A phenylalanine standing on an acidic, lysine-studded helix gives this site its character: it offers a binder a greasy, aromatic surface with charges all around. The target is a P-II family nitrogen regulator from an Acholeplasmataceae bacterium, one of a family of small proteins that help cells sense their nitrogen status. The binder is a nanobody, numbered here straight along the chain rather than by an antibody scheme.

Target sequence: MKAVVIVLNDLNYLDEVLEAFVRLGVEGATILDSYGMGKALRDSKSLNYLMKGSIERSIPKETESSKTIFSIVPDNEKADFLIKTIESILYRSESKLVGFLFSLPVSSINPIIKK

Starting binder sequence: QVQLQESGGGLVQPGGSLRLSCAASGSISSILIMGWYRQVPGKERELVATILDSGSTYFADSARGRFTISRGNAKNTVYLQMNNLKPEDTAVYYCWSWSYDEKGGETWGQGTQVTVSS

Predicted structure:
């Protein structure tokens, strides 16, 4: 089984990403508000000096907040297909930074469900 | 809008083969996924196989190893090759598609009957 993780910067695509989960039979996902290192550096009084020179050029300016979406997918082939499906959706974005996704092997899942 | 037309169903003996076809028409340039579901009376539709526009495929456990899915040259036709058919494969098979940018951009065909019986 795999955890599928998506860090999404172009939030115009959030609904289509979630629809892909539903249509491919992934029962649910967790959505976190997130932000990148670029925002953290810009907002820090002690660290904002690092946003000069080469670091500034390597950190995209147009997207500083994001959503992080993840789900545990028991079927590895389904997880791989979901990843490819989401890639196809997100490649349609005109944004310079759209996001990225990855998967991790998961050894166990323990739902805490009463009754 | 997308329209889907299935063909190729029928009666076959156990161990036999069938090839289902699904032709898409209408707004086909926005189709992301095409595939096949099947339904036994009294049960919910279940996924059989899907294919992305890129050519990547997915199969449910019940179809894996016996069925293959492919697109035609024009990419508006999808084929399901079903080999080593078993009586439990008896169902109505529905072509299915999902398109970009449409709320509920899911489309179903009318279904084609597959019967596996001696």
């Amino acid at each position: 089984m795999k955890a599928v993780v998506i860090v999404l910067n172009d939030l115009n695509y959030l609904d289509e990403v979630l629809e892909a989960f539903v249509r491919l039979g992934v029962e649910g996902a967790t959505i976190l508000d997130s932000y990148g290192m670029g925002k953290a550096l810009r907002d820090s009084k002690s660290l904002n000096y690092l946003m000069k020179g080469s670091i500034e050029r390597s950190i995209p300016k147009e997207t500083e907040s994001s959503k992080t979406i993840f789900s545990i997918v028991p079927d590895n082939e389904k997880a791989d297909f979901l990843i490819k499906t989401i890639e196809s959706i997100l490649y349609r974005s005109e944004s310079k930074l759209v996001g990225f996704l990855f998967s991790l092997p998961v050894s166990s899942i323990n739902p805490i469900i009463k009754k | 809008q997308v329209q889907l037309q299935e063909s190729g169903g029928g009666l076959v003996q156990p161990g036999g083969s069938l090839r289902l076809s699904c032709a898409a028409s209408g707004s086909i340039s926005s189709i992301l996924i095409m595939g096949w579901y099947r339904q036994v009376p009294g049960k919910e539709r279940e996924l059989v196989a899907t294919i992305l526009d890129s050519g990547s495929t997915y199969f449910a456990d019940s179809a894996r190893g016996r069925f293959t899915i492919s697109r035609g040259n024009a990419k508006n036709t999808v084929y399901l090759q079903m080999n080593n058919l078993k009586p439990e494969d008896t169902a109505v098979y529905y072509c299915w598609s999902w398109s970009y940018d449409e709320k509920g951009g899911e489309t179903w065909g009318q279904g084609t009957q597959v019967t596996v019986s001696s």

The phenylalanine is F81. Around it on the target lie E77, K78, K84, T85, S88 and I89, with D75 in a loop nearby, while D15, E16, E19, A20, R23 and L24 form a second helical patch. In the starting model, the binder's T50, L52 and Y58 (CDR2) pack on F81, and Y58 also hydrogen-bonds to D75. R64, in the framework, forms salt bridges with D75 and E77. L32 (CDR1) rests on I89. From CDR3, W96 and W98 pack on R23, W98 hydrogen-bonds to E19, and E106 pairs its negative charge with R23. Every structure and every binding outcome here is a computer prediction, and none has been tested at the bench.

What happens to binding with L32I/L52F/Y100H is that it is predicted to go down, by a wide margin. L32 had packed on the target's I89, L52 on F81, K84 and T85, and Y100 on R92. The model no longer settles on a trustworthy interface, so the new contacts can't be read, and the three changes can't be told apart. The running best is still the starting design.

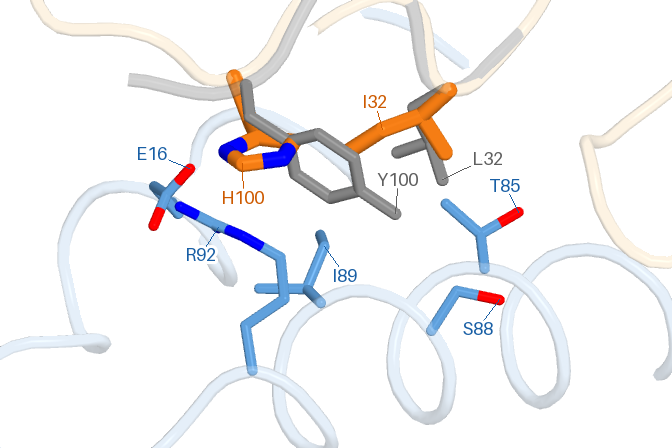
L32I and Y100H on the binder, laid onto the earlier design's pose near the target's E16, T85, S88, I89 and R92; the old side chains are gray, the new ones orange and the target's residues blue. These views use one predicted model apiece and draw its polar contacts as dashes; some don't hold up in repeat predictions, and the text doesn't count them.

D101S on the binder: predicted binding is about flat vs. the running best. D101, in CDR3, only grazes the target's E16, and S101 only grazes R92. Swapping a charge for a small polar group probably matters little where contact is this thin. The starting design stays in place.

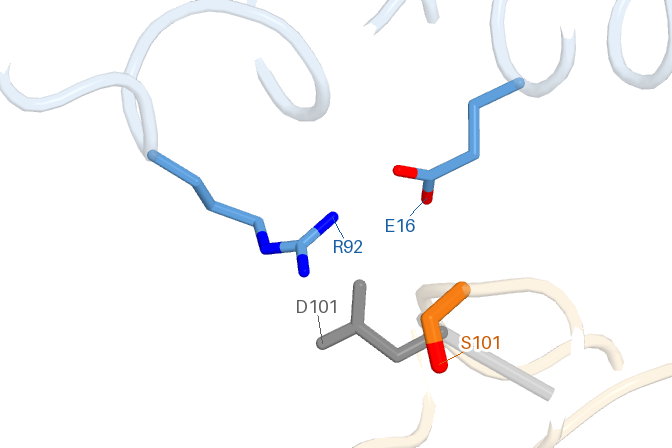
D101S on the binder, with the target's E16 and R92.

Scoring L32Y/G104R/E106R suggests much poorer binding to the target. L32 had sat against I89 and E106 had paired with R23, while G104 had no lasting contact. The predicted interface falls apart. Putting a positive charge at 106, opposite the positive R23, is a likely contributor, but three changes came together and the blame can't be assigned. The running best does not move.

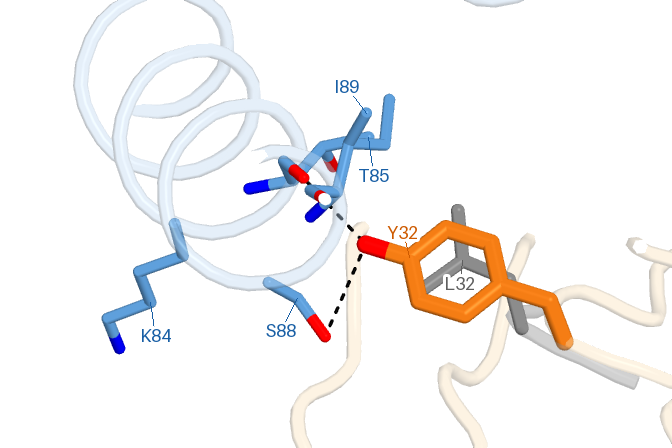
L32Y on the binder, with the target's K84, T85, S88 and I89.

Per the model, L32I/E106L probably impairs recognition of the target, and severely. I32 keeps the greasy character that L32 brought to I89, whereas L106 cannot form the salt bridge E106 made with R23. That lost charge pair may explain much of the fall, though the pairing of changes leaves it unproven, and again no dependable interface is predicted. The starting design is kept.

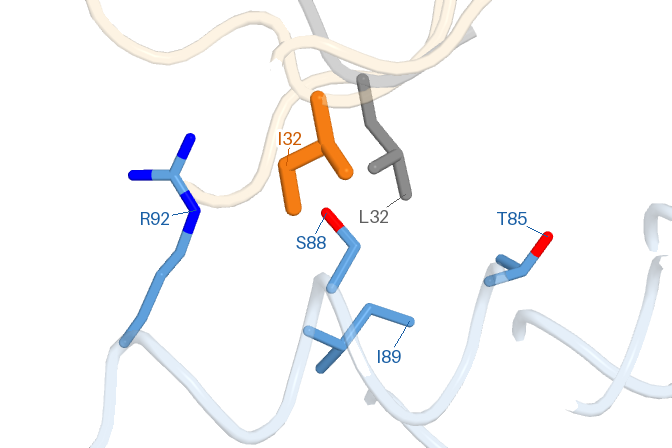
L32I on the binder, with the target's T85, S88, I89 and R92.

Binding of this binder to the target, given S99L/Y100F/G105K, stays about level in the prediction. F100 still packs on the target's R92 and adds I89, but W98 loses its hydrogen bond to E19. Positions 99 and 105 have no steady contact before or after. Gain and loss may roughly cancel. The running best is unchanged.

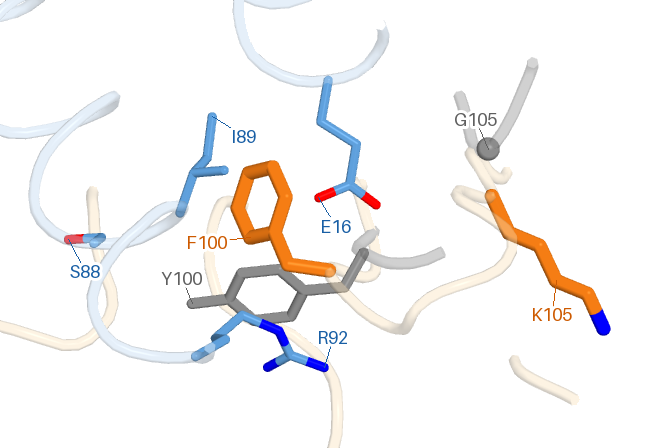
Y100F and G105K on the binder, with the target's E16, S88, I89 and R92.

From what the model says, S56Y likely enhances binding. S56, in CDR2, only brushed the target's F81 and K84; Y56 packs on both and on D80, and I33 of CDR1 now reaches F81 as well. A large aromatic ring plausibly covers F81 far better than a small serine can. This single change is carried forward, and the design with Y56 becomes the running best.

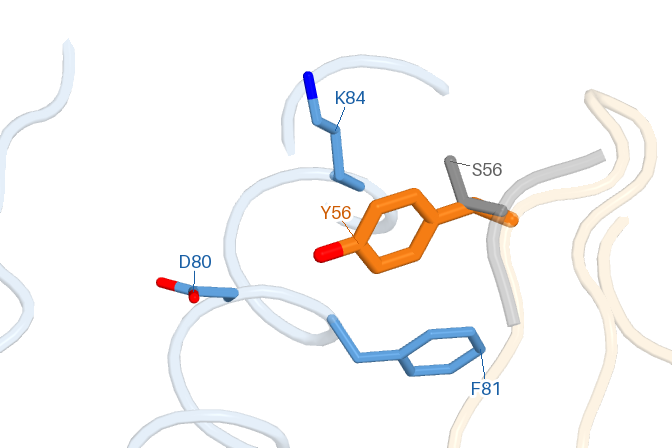
S56Y on the binder, with the target's D80, F81 and K84.

What happens to binding with D53N/Y56S/G105R is that it is predicted to go down. S56 keeps contact with F81 but gives up D80 and K84, N53 loses D53's faint touch on S88, and W98 no longer packs on R23. R105 merely grazes E19, as G105 did. The smaller side chain at 56 fits the decline, but it did not change alone. The running best keeps Y56.

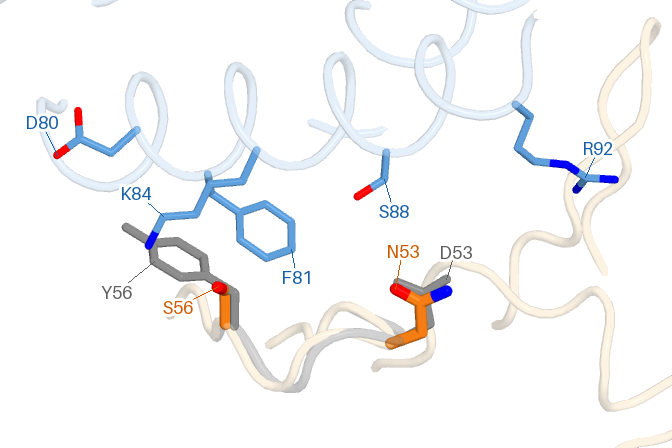
D53N and Y56S on the binder, with the target's D80, F81, K84, S88 and R92.

Y56S/W98R/Y100R on the binder: predicted binding is far down vs. the running best. W98 had packed on E19, A20, R23 and I89 and hydrogen-bonded to E19, and Y100 had packed on R92. The two new arginines would bring positive charge towards R23 and R92, a plausible source of repulsion, and the model finds no reliable interface. Which change does the most harm is unknown. The running best stands.

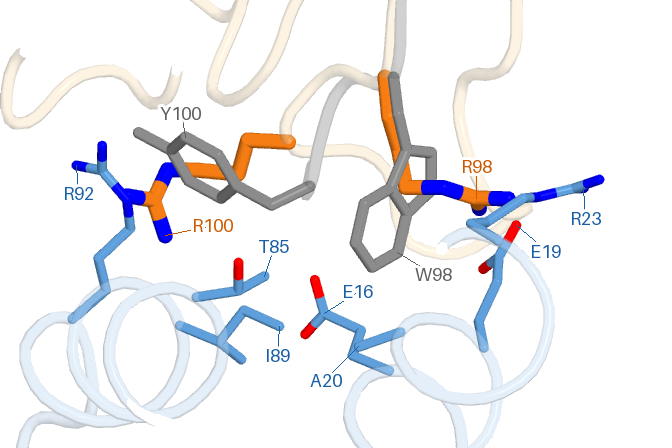
W98R and Y100R on the binder, laid onto the earlier design's pose, with the target's E16, E19, A20, R23, T85, I89 and R92.

Scoring E106W suggests poorer binding to the target. W106 still packs on R23 and even gains packing and a hydrogen bond with E19, but the salt bridge to R23 is gone, and I33 loses F81. As the only change, it suggests that the charge pair is worth more than the extra aromatic contact. E106 stays in the running best.

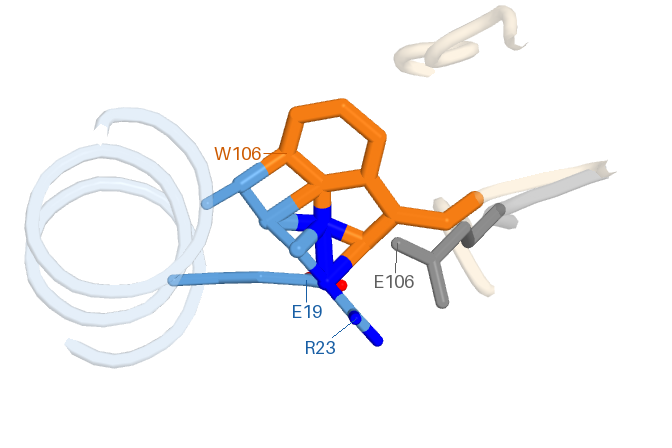
E106W on the binder, with the target's E19 and R23.

Per the model, L52V/E102P probably enhances recognition of the target. V52 keeps F81 but gives up K84 and T85. Meanwhile I33 gains T85, D53 hydrogen-bonds to S88, and the side chain of Y100 hydrogen-bonds to the backbone of S88; W98 loses I89. The smaller V52 may let neighbours sit closer, but P102 touches nothing steadily and could also act through loop shape. Both changes enter the new running best.

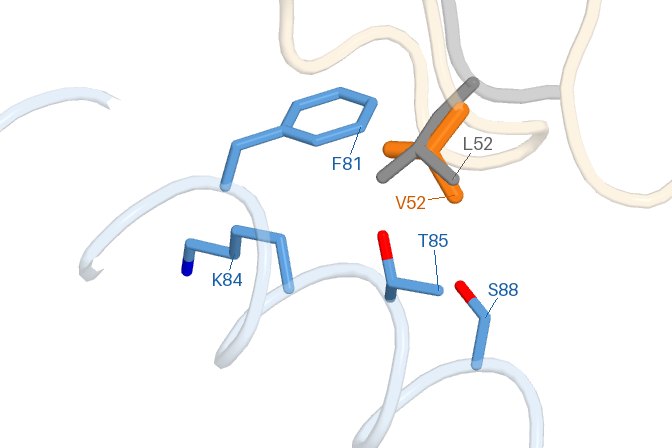
L52V on the binder, with the target's F81, K84, T85 and S88.

Binding of this binder to the target, given S99L, drops in the prediction. Neither S99 nor L99 makes a steady contact; the one recorded loss is I33's packing on T85. How a change at 99 reaches that far is not explained by the contacts. The running best keeps S99.

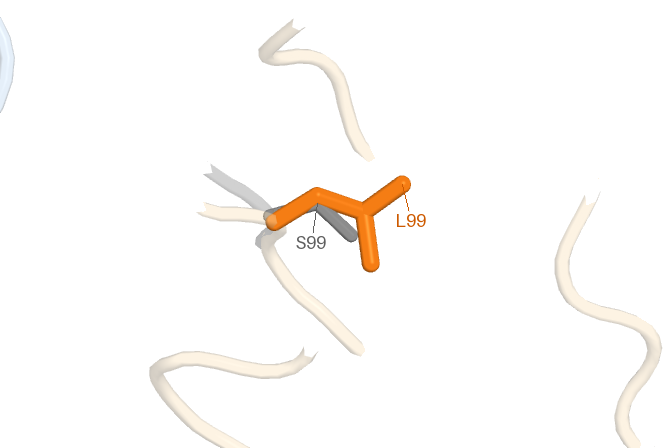
S99L on the binder, with no target residue close enough to be drawn.

From what the model says, D53N likely diminishes binding. N53 keeps the hydrogen bond to the target's S88, so the visible difference lies elsewhere: I33 again loses T85. The contacts don't show why. D53 remains in the running best.

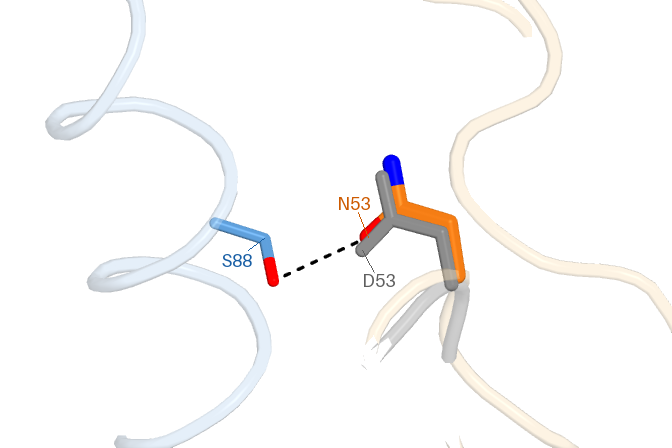
D53N on the binder, with the target's S88.

What happens to binding with S54T/Y100R is that it is predicted to go down. T54 grazes S88 just as S54 did. Y100, though, had packed on S88, I89 and R92 and hydrogen-bonded to the backbone of S88; R100 keeps only R92, a residue of like charge. Repulsion there is a reasonable explanation, though the two changes were not separated. The running best is retained.

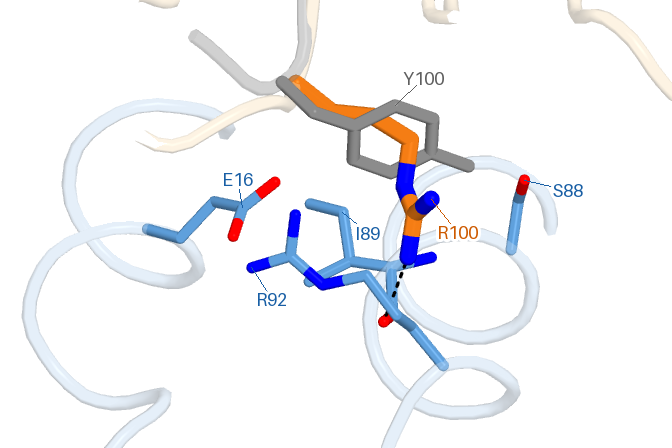
Y100R on the binder, with the target's E16, S88, I89 and R92.

I33L/D53N/Y56W on the binder: predicted binding is up vs. the running best. L33 trades T85 for L24 while holding F81, N53 keeps its hydrogen bond to S88, and W56 packs on F81 and K84 without D80. Y100 gains E16 but loses its hydrogen bond to the backbone of S88. The greasy L33 suits L24 and F81, yet credit belongs to the set, particularly as D53N alone was predicted to hurt. All three are carried forward in the new running best.

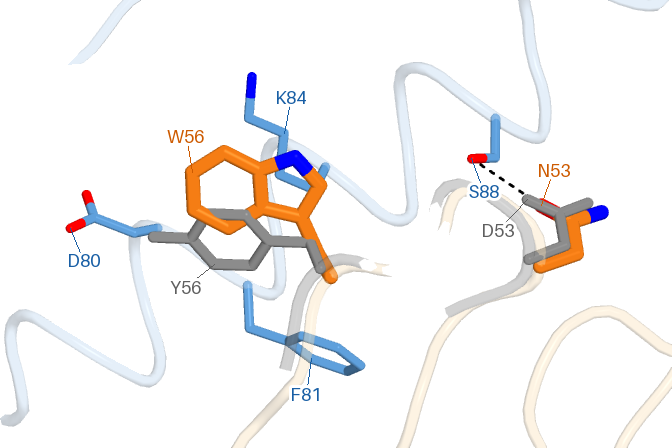
D53N and Y56W on the binder, with the target's D80, F81, K84 and S88.

Scoring W56S suggests much poorer binding to the target. S56 still touches K84 but leaves F81, and Y100 loses E16. With nothing else altered, the likely reason is the loss of a broad aromatic surface over F81. W56 stays in the running best.

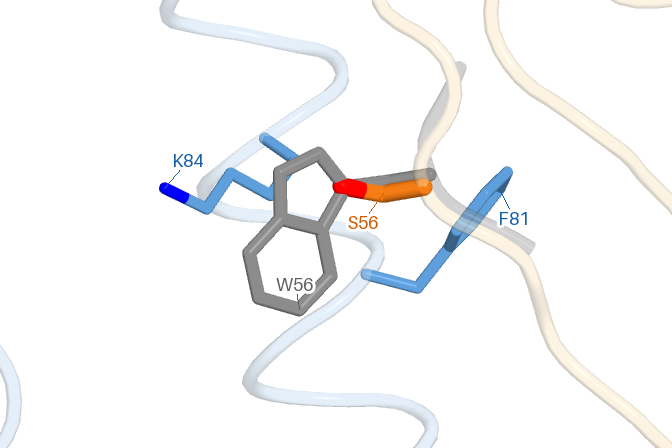
W56S on the binder, with the target's F81 and K84.

Per the model, L33E probably impairs recognition of the target, and badly. L33 had packed on L24 and F81; E33 would set a negative charge against those two greasy side chains, a poor match, and no dependable interface survives. The running best keeps L33.

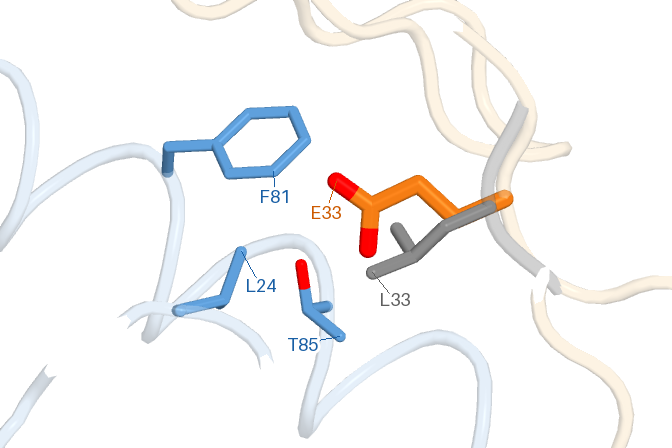
L33E on the binder, laid onto the earlier design's pose, with the target's L24, F81 and T85.

Binding of this binder to the target, given E106K, drops sharply in the prediction. E106 had both packed on R23 and formed a salt bridge with it. K106 reverses the charge, so attraction probably gives way to repulsion, and the model loses a credible interface. E106 is retained.

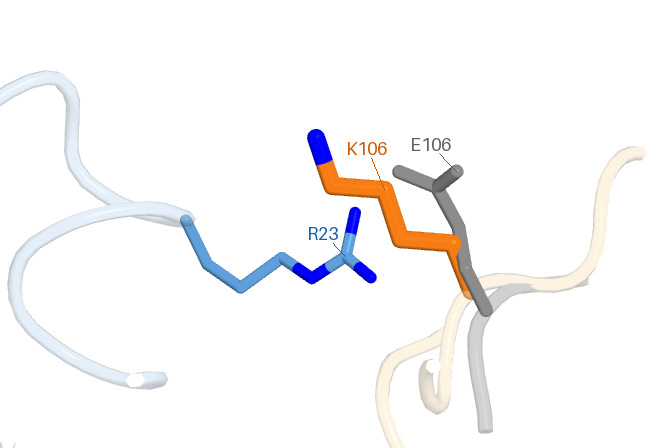
E106K on the binder, laid onto the earlier design's pose, with the target's R23.

From what the model says, L33Y/V52S/T57L likely diminishes binding, and strongly. L33 had packed on L24 and F81 and V52 on F81, while T57 barely met F81. S52 is smaller and more polar than V52, which may weaken the greasy contact, but the interface can no longer be read and the three changes can't be separated. The running best is unchanged.

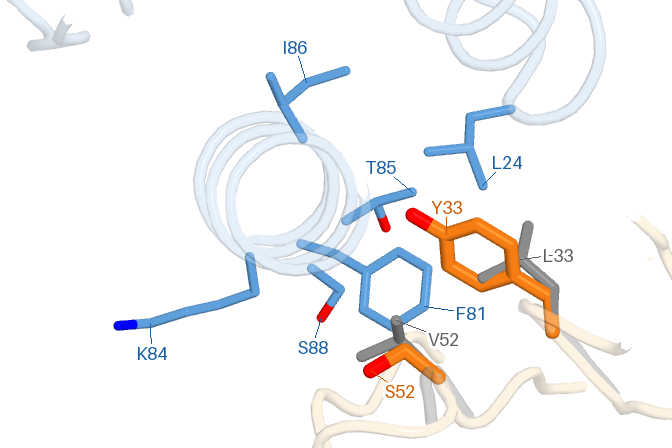
L33Y and V52S on the binder, laid onto the earlier design's pose, with the target's L24, F81, K84, T85, I86 and S88.

The overall best is therefore the design that carries I33L, L52V, D53N, S56W and E102P relative to the start. It is predicted to bind far better than the starting design, although its modelled interface earns only moderate confidence.

Best binder sequence: QVQLQESGGGLVQPGGSLRLSCAASGSISSILLMGWYRQVPGKERELVATIVNSGWTYFADSARGRFTISRGNAKNTVYLQMNNLKPEDTAVYYCWSWSYDPKGGETWGQGTQVTVSS

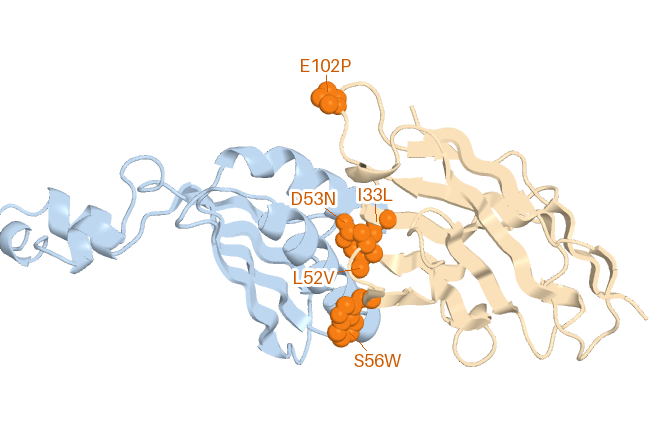
The whole final complex, with the target pale blue, the binder pale orange and the side chains that differ from the start shown as orange spheres.

What this target wants from a binder, as far as the predictions go, is a greasy and aromatic cover for F81, held in place by well-matched charges. Position 56 is the clearest case: the predictions favor a large aromatic, Y or W, and disfavor S, with single changes pointing both ways. Position 33 favors a greasy side chain, I or L, against F81; E there is strongly disfavored, and Y failed only in company. At 52, L and V both serve, while F and S appeared only in failing combinations.

At 106 the predictions favor E, facing the target's R23. W alone weakens binding and K alone ruins it, while L and R fell in mixed sets, so a positive charge here is best avoided. At 100, Y is the safest choice; F was tolerated in a set, and H and R appeared only in sets that lost. W98 is worth keeping for its contacts with E19, A20 and R23, though its replacement by R was never tried alone. L32 also looks worth keeping, with the same caution about I and Y.

Position 53 depends on its surroundings: N hurts alone in one design yet sits in the best one. T50, Y58, R64 and W96 were never varied, so their value is inferred only from their contacts with F81, the acidic D75 and E77, and R23. Finally, a position without target contact is not automatically free to change: S99L was harmless within one set and harmful alone in a later design.